# Shaping a minibinder against tubulin-folding cofactor A

The binder covered a helical surface of tubulin-folding cofactor A from flowering plants (Mesangiospermae). One stretch of that surface was rich in arginine and lysine, while another set two methionines among acidic side chains.

Target sequence: MATIRNLKIKTSTCKRIVKELHSYEKEVEREAAKTADMKDKGADPYDLKQQENVLGESRMMIPDCHKRLESALADLKSTLAELEETDEKEGPEIEDAKKTVADVEKQFPTEDA

Starting minibinder, 82 residues: SIAEYLGLPDYEFRSQRIGRRRLRFNLTDPEVLEEFLEVAEEEDFEELAAIFRDAEEARASGNLDDETINDLIARLEAALAR

In silico complex, binder last:
């Protein structure tokens, strides 16, 4: 059964994944710039290889976060829908969850959204 | 599972590079760490809360070095395997 406590946790989960995604996007940007600079300056091949591995690992986090966010968002929306069929359909937690769904869908449109 | 509920890595894959990098992020980004600690405390996940408290204390003390982070990751992996 959906509860306000469940809703709060699922809302928080979505917010955290968005923060992670933005952080990884910034990291990819920094590591890509660093990699390009190392190439321009003729960095040692071993150091460049290690940097390319770092960049690749950062890039892998992006699809992982998108997958997790999609799943977390679907779960949050399902919990919201259940609560709307109860006496707990209003309140600050409900409003926060609705805002979070709207913000995520605006920033990260899905193919079904 | 507690991992799925909190959005942490699925523990069947604890040695995956992605999973360990997610745990490192959760321990080292101050905003994310603070939020995880709040949630762990609210949900009474005491083992996780203790790990996140230790991470916060180390960060505040300037002692959150790579060795400390790796030890905390190992503790998290063990807690999530239970």
């Amino acid at each position: 059964m959906a509860t306000i406590r469940n809703l709060k946790i699922k809302t928080s989960t979505c917010k955290r994944i968005v923060k992670e995604l933005h952080s990884y996007e910034k990291e990819v940007e920094r590591e890509a710039a660093k990699t390009a600079d190392m190439k321009d300056k003729g960095a040692d091949p071993y150091d460049l290889k290690q940097q390319e591995n770092v960049l690749g690992e950062s890039r892998m986090m992006i699809p992982d976060c998108h997958k997790r966010l999609e799943s977390a968002l679907a779960d949050l929306k399902s919990t919201l829908a259940e609560l709307e069929e109860t006496d707990e359909k209003e309140g600050p937690e409900i409003e926060d969850a609705k805002k979070t769904v709207a913000d995520v869908e605006k920033q990260f449109p899905t193919e079904d959204a | 599972s507690i991992a799925e509920y909190l959005g942490l890595p699925d523990y069947e894959f604890r040695s995956q590079r992605i999973g360990r990098r997610r745990l490192r992020f959760n321990l080292t980004d101050p905003e994310v760490l603070e939020e995880f600690l709040e949630v762990a405390e609210e949900e009474d996940f005491e083992e996780l809360a203790a790990i996140f408290r230790d991470a916060e204390e180390a960060r505040a003390s300037g002692n959150l070095d790579d060795e400390t982070i790796n030890d905390l990751i190992a503790r998290l992996e063990a807690a999530l395997a239970r």

All structures and binding outcomes here were computed, and none was measured. Each candidate was made from the best design so far and compared with it. Target residues are always labelled as such, and all others belong to the binder.

## Helix 3 and the target's R16

The first candidate, F36->L + A74->G, was predicted to bind better and became the best design so far. In helix 3, leucine rested against target R16 as phenylalanine had, while position 74 in helix 5 made no lasting contact before or after. Elsewhere, R21 lost its salt bridge to target E57. The contacts did not explain the gain, and this candidate alone could not separate the two swaps.

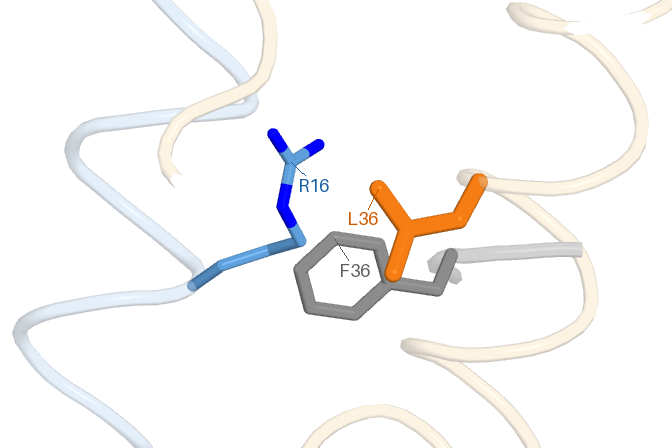
F36->L beside target R16, with the old side chain in gray, the new one in orange and the target residue in blue. In every panel, a dashed line is a polar contact in that particular model; a bond that most other predictions lack is treated as absent in the text.

With L36->E, predicted binding was much weaker, so leucine stayed. It had leaned on target R16, but with glutamate the binder could not be placed reliably. Although an acid might seem a natural partner for arginine, this position may need nonpolar contact with the arginine's carbon chain.

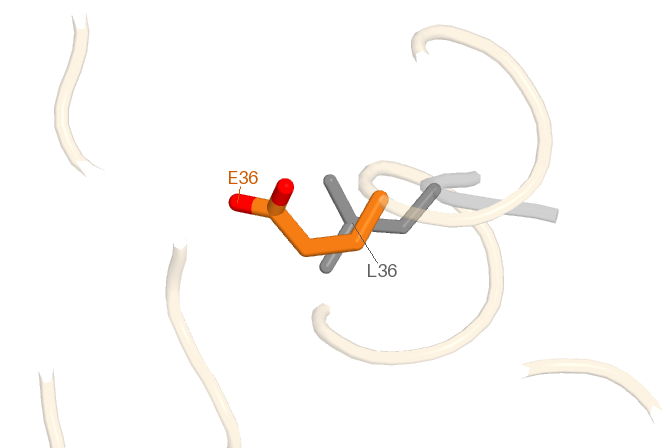
L36->E, with the old binder laid onto the new pose and no target residue near enough to draw.

## Helix 2 and the target's M61

R22->F strengthened predicted binding and was carried forward. The arginine in helix 2 had formed a salt bridge with target D64 and a hydrogen bond to its backbone, but also lay against the similarly charged target R68. Phenylalanine nestled among target Y24, M61, D64, C65 and R68. Covering this partly nonpolar patch and removing the repulsion probably outweighed the lost polar bonds.

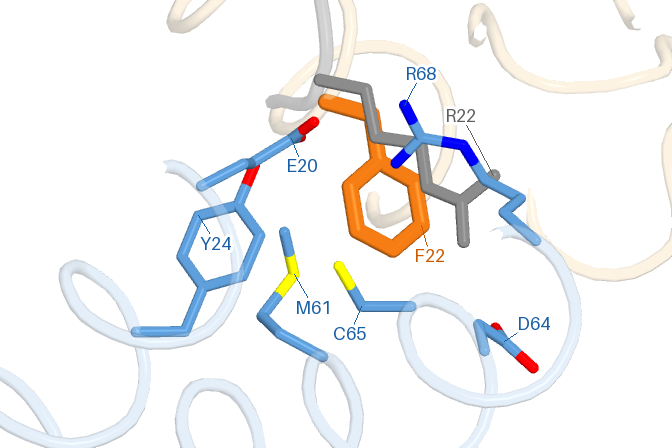
R22->F among target E20, Y24, M61, D64, C65 and R68.

## The loop after helix 1, and helix 3

G7->P was predicted to be very harmful and was dropped. The backbone of this loop glycine had hydrogen-bonded to target R68, whereas proline touched target T13. A backbone bond to target R16 also passed from L6 to Y5, suggesting that the loop had to rearrange without glycine's flexibility.

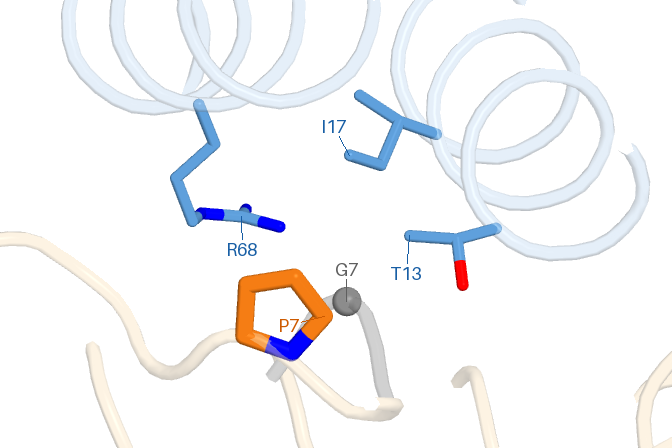
G7->P with target T13, I17 and R68.

The candidate carrying E35->D was predicted to bind better and took over as the best design so far. In helix 3, either acid hydrogen-bonded to target S12 and lay against target R16 in a salt bridge. D29 gained contact with target K19, while Y5 lost contacts with target N6, K10 and T13. The shorter aspartate may have held the same partners with less freedom to lose, though the contacts left the cause open.

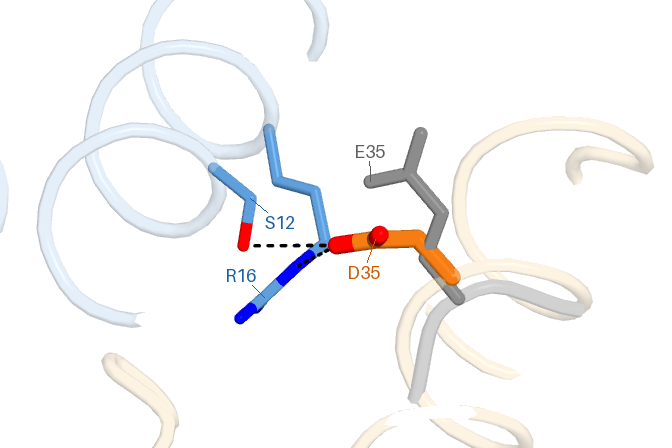
E35->D beside target S12 and R16.

G7->P, repeated on this new background, again made predicted binding far weaker and was discarded. Proline once more traded the bond to target R68 for contact with target T13, and the bond to target R16 moved from L6 to Y5. This time F22 also came away from target Y24 and M61.

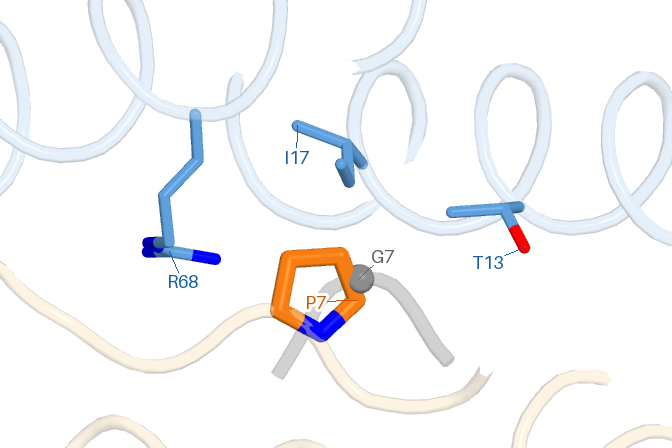
G7->P with target T13, I17 and R68.

## Helix 2 near the target's E20, and the loops

F25->S was predicted to bind much worse and was not kept. The ring in helix 2 had covered target E20 and S23, but serine found no stable partner. The binder shifted, with I18 and F22 finding new contacts while R21 left target M61. The large ring may have helped set the position of the helix.

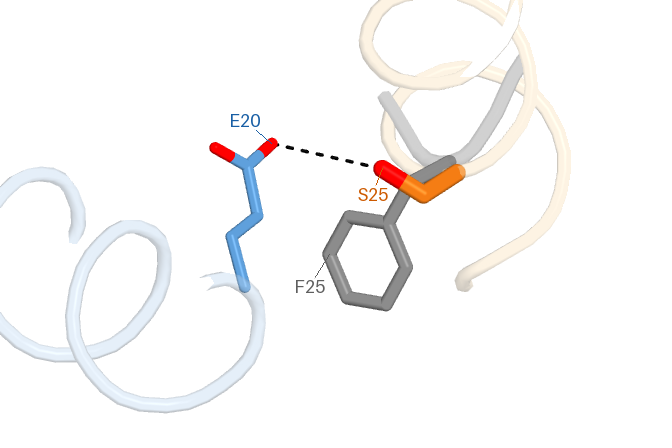
F25->S near target E20, with the old binder laid onto the new pose.

F45->H was predicted to be harmless, but brought no clear gain and was not adopted. Neither side chain at this loop position consistently reached the target, which probably explained the tolerance.

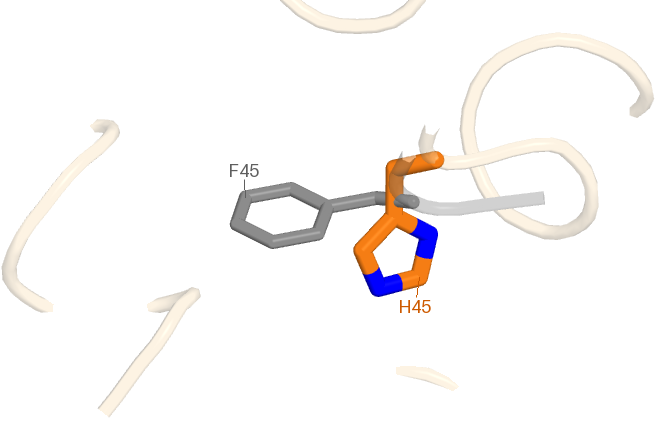
F45->H, with no target residue near enough to draw.

Predicted binding fell steeply with N26->Y, so asparagine remained in helix 2. Tyrosine kept the hydrogen bond to target E20, pressed against that residue and added a bond to target R68. However, D35 no longer lay snugly against target R16. The bulkier side chain may have disturbed the wider fit despite its extra local contacts.

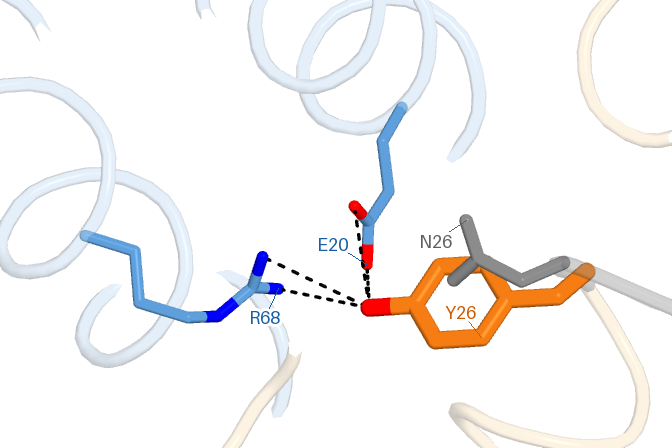
N26->Y with target E20 and R68.

G7->L was predicted to be strongly harmful and was set aside. Leucine only grazed target T13 and R16, the loop's bond to target R68 vanished, and F22 lost touch with target Y24, M61 and D64. Since both leucine and proline fared badly, the loop probably depended on glycine's small size or backbone freedom.

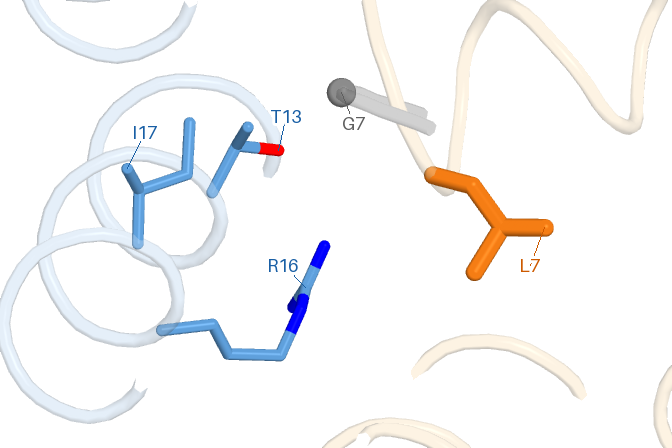
G7->L with target T13, R16 and I17.

## Helices 1 and 3 around the target's R16

The reversal L36->F gave far weaker predicted binding, and leucine was retained. Both side chains touched target R16, but with phenylalanine, neighbouring V32 lost its own contact there. Because G74 was unchanged, this isolated a benefit of L36, at least in this background. Together with the glutamate result, it suggested a preference for a medium-sized nonpolar side chain.

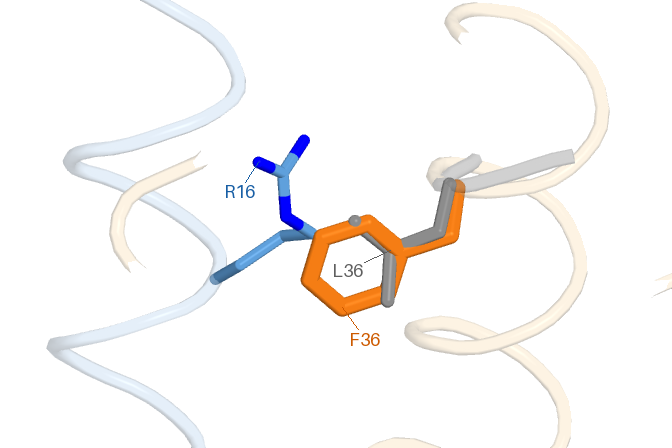
L36->F beside target R16.

L6->Y + P9->Y was predicted to bind much worse, and neither swap was kept. Position 6 in helix 1 preserved its backbone bond to target R16. In the loop, proline had sat against target R68, which tyrosine scarcely reached, and D35 lost its close fit against target R16. Either added ring, or both, could have been responsible.

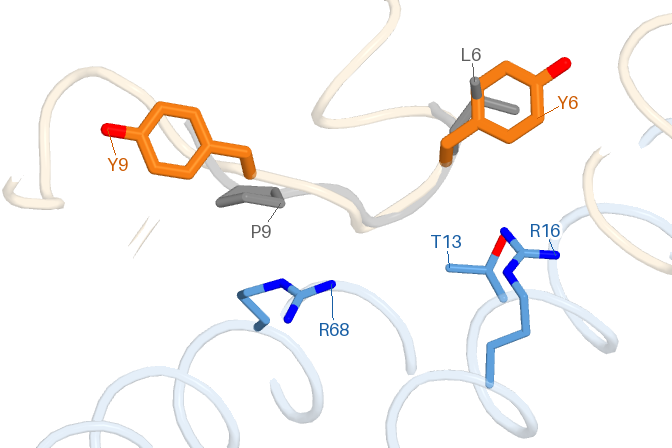
L6->Y + P9->Y with target T13, R16 and R68.

## Along helix 2

With I18->Q + F22->R, predicted binding was far weaker, and the pair was rejected. Isoleucine had lain across target M60 and M61; glutamine still touched the latter but hydrogen-bonded to the backbone of the former. Arginine gave up the ring's contacts with target Y24, D64 and C65 and brought positive charge back beside target R68. N26 also lost its bond to target E20. The result fitted the earlier preference for F22, but the effect of Q18 was not isolated.

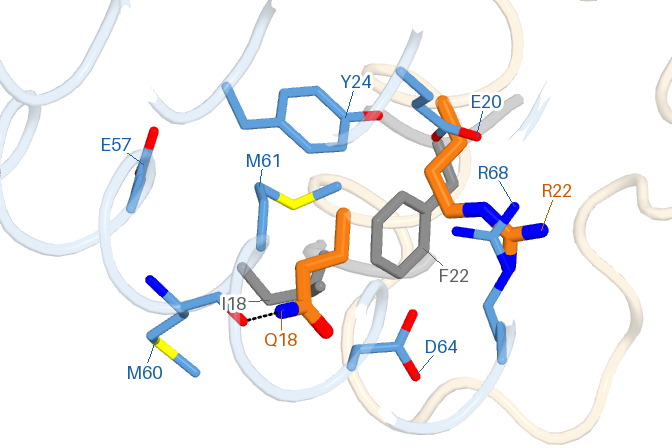
I18->Q + F22->R among target E20, Y24, E57, M60, M61, D64 and R68.

T28->V left predicted binding about the same, and the best design so far stood. Neither of these similarly sized side chains held a contact with the target, so the change in polarity probably mattered little.

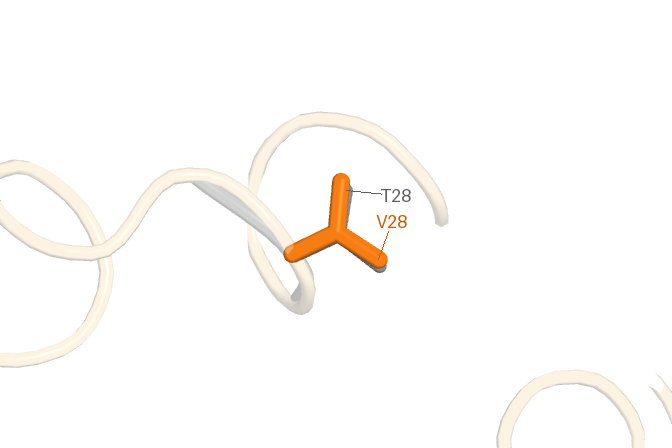
T28->V, with no target residue near enough to draw.

F25->T was predicted to be very harmful and went no further. Where the ring had covered target E20 and S23, threonine merely brushed target S23 and Y24. As with serine, R21 left target M61 and F22 left target D64, again suggesting that a small polar residue could not support this part of the helix.

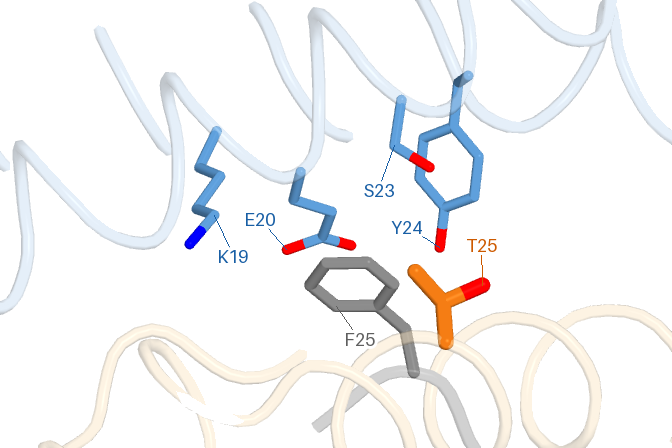
F25->T with target K19, E20, S23 and Y24.

F25->L also made predicted binding much weaker, so phenylalanine stayed. Leucine reached target E20 but not target S23, and D35 loosened against target R16. New contacts, including a salt bridge from E38 to target K8, did not compensate. Nonpolar character alone seemed insufficient, and all three replacements pointed to a need for the broad, flat ring.

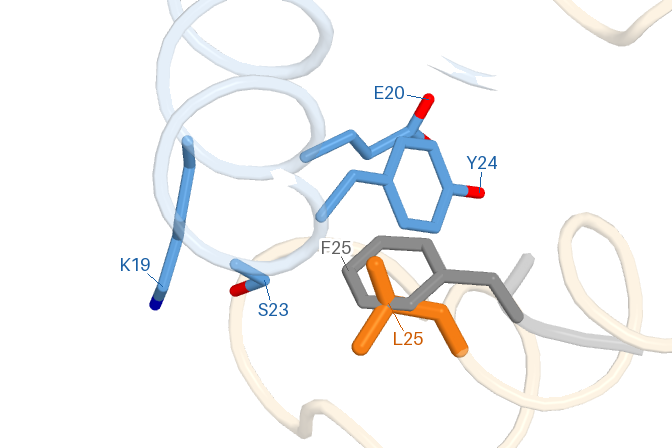
F25->L with target K19, E20, S23 and Y24.

## The whole interface

The best design overall carried R22->F + E35->D + F36->L + A74->G and was predicted to bind far better than the start.

Final sequence: SIAEYLGLPDYEFRSQRIGRRFLRFNLTDPEVLEDLLEVAEEEDFEELAAIFRDAEEARASGNLDDETINDLIGRLEAALAR

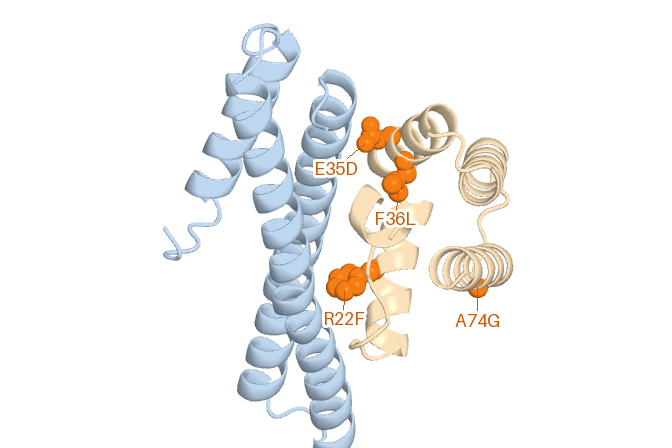
The final complex, with the target in pale blue, the binder in pale orange and the side chains that differ from the start as orange spheres.

On helix 2, the predictions favored phenylalanine both at 22, against target Y24, M61, D64 and C65, and at 25, over target E20 and S23. They also preferred the compact, polar N26 to tyrosine. Nonpolar I18 covered the target's methionines, while R17 and R21 paired with target E57 and R21 also with target E27, although none of these three was varied alone.

On helix 3, the predictions favored a short acid at 35 and leucine at 36, meeting target R16 with both charge and nonpolar surface. In the loop, they favored glycine at 7, its backbone bonded to target R68.

The choices to avoid, by these predictions, were arginine at 22, smaller side chains at 25, tyrosine at 26, glutamate or phenylalanine at 36, proline or leucine at 7, and paired tyrosines at 6 and 9. The swaps at 28 and 45, which had no lasting contact with the target, made little difference.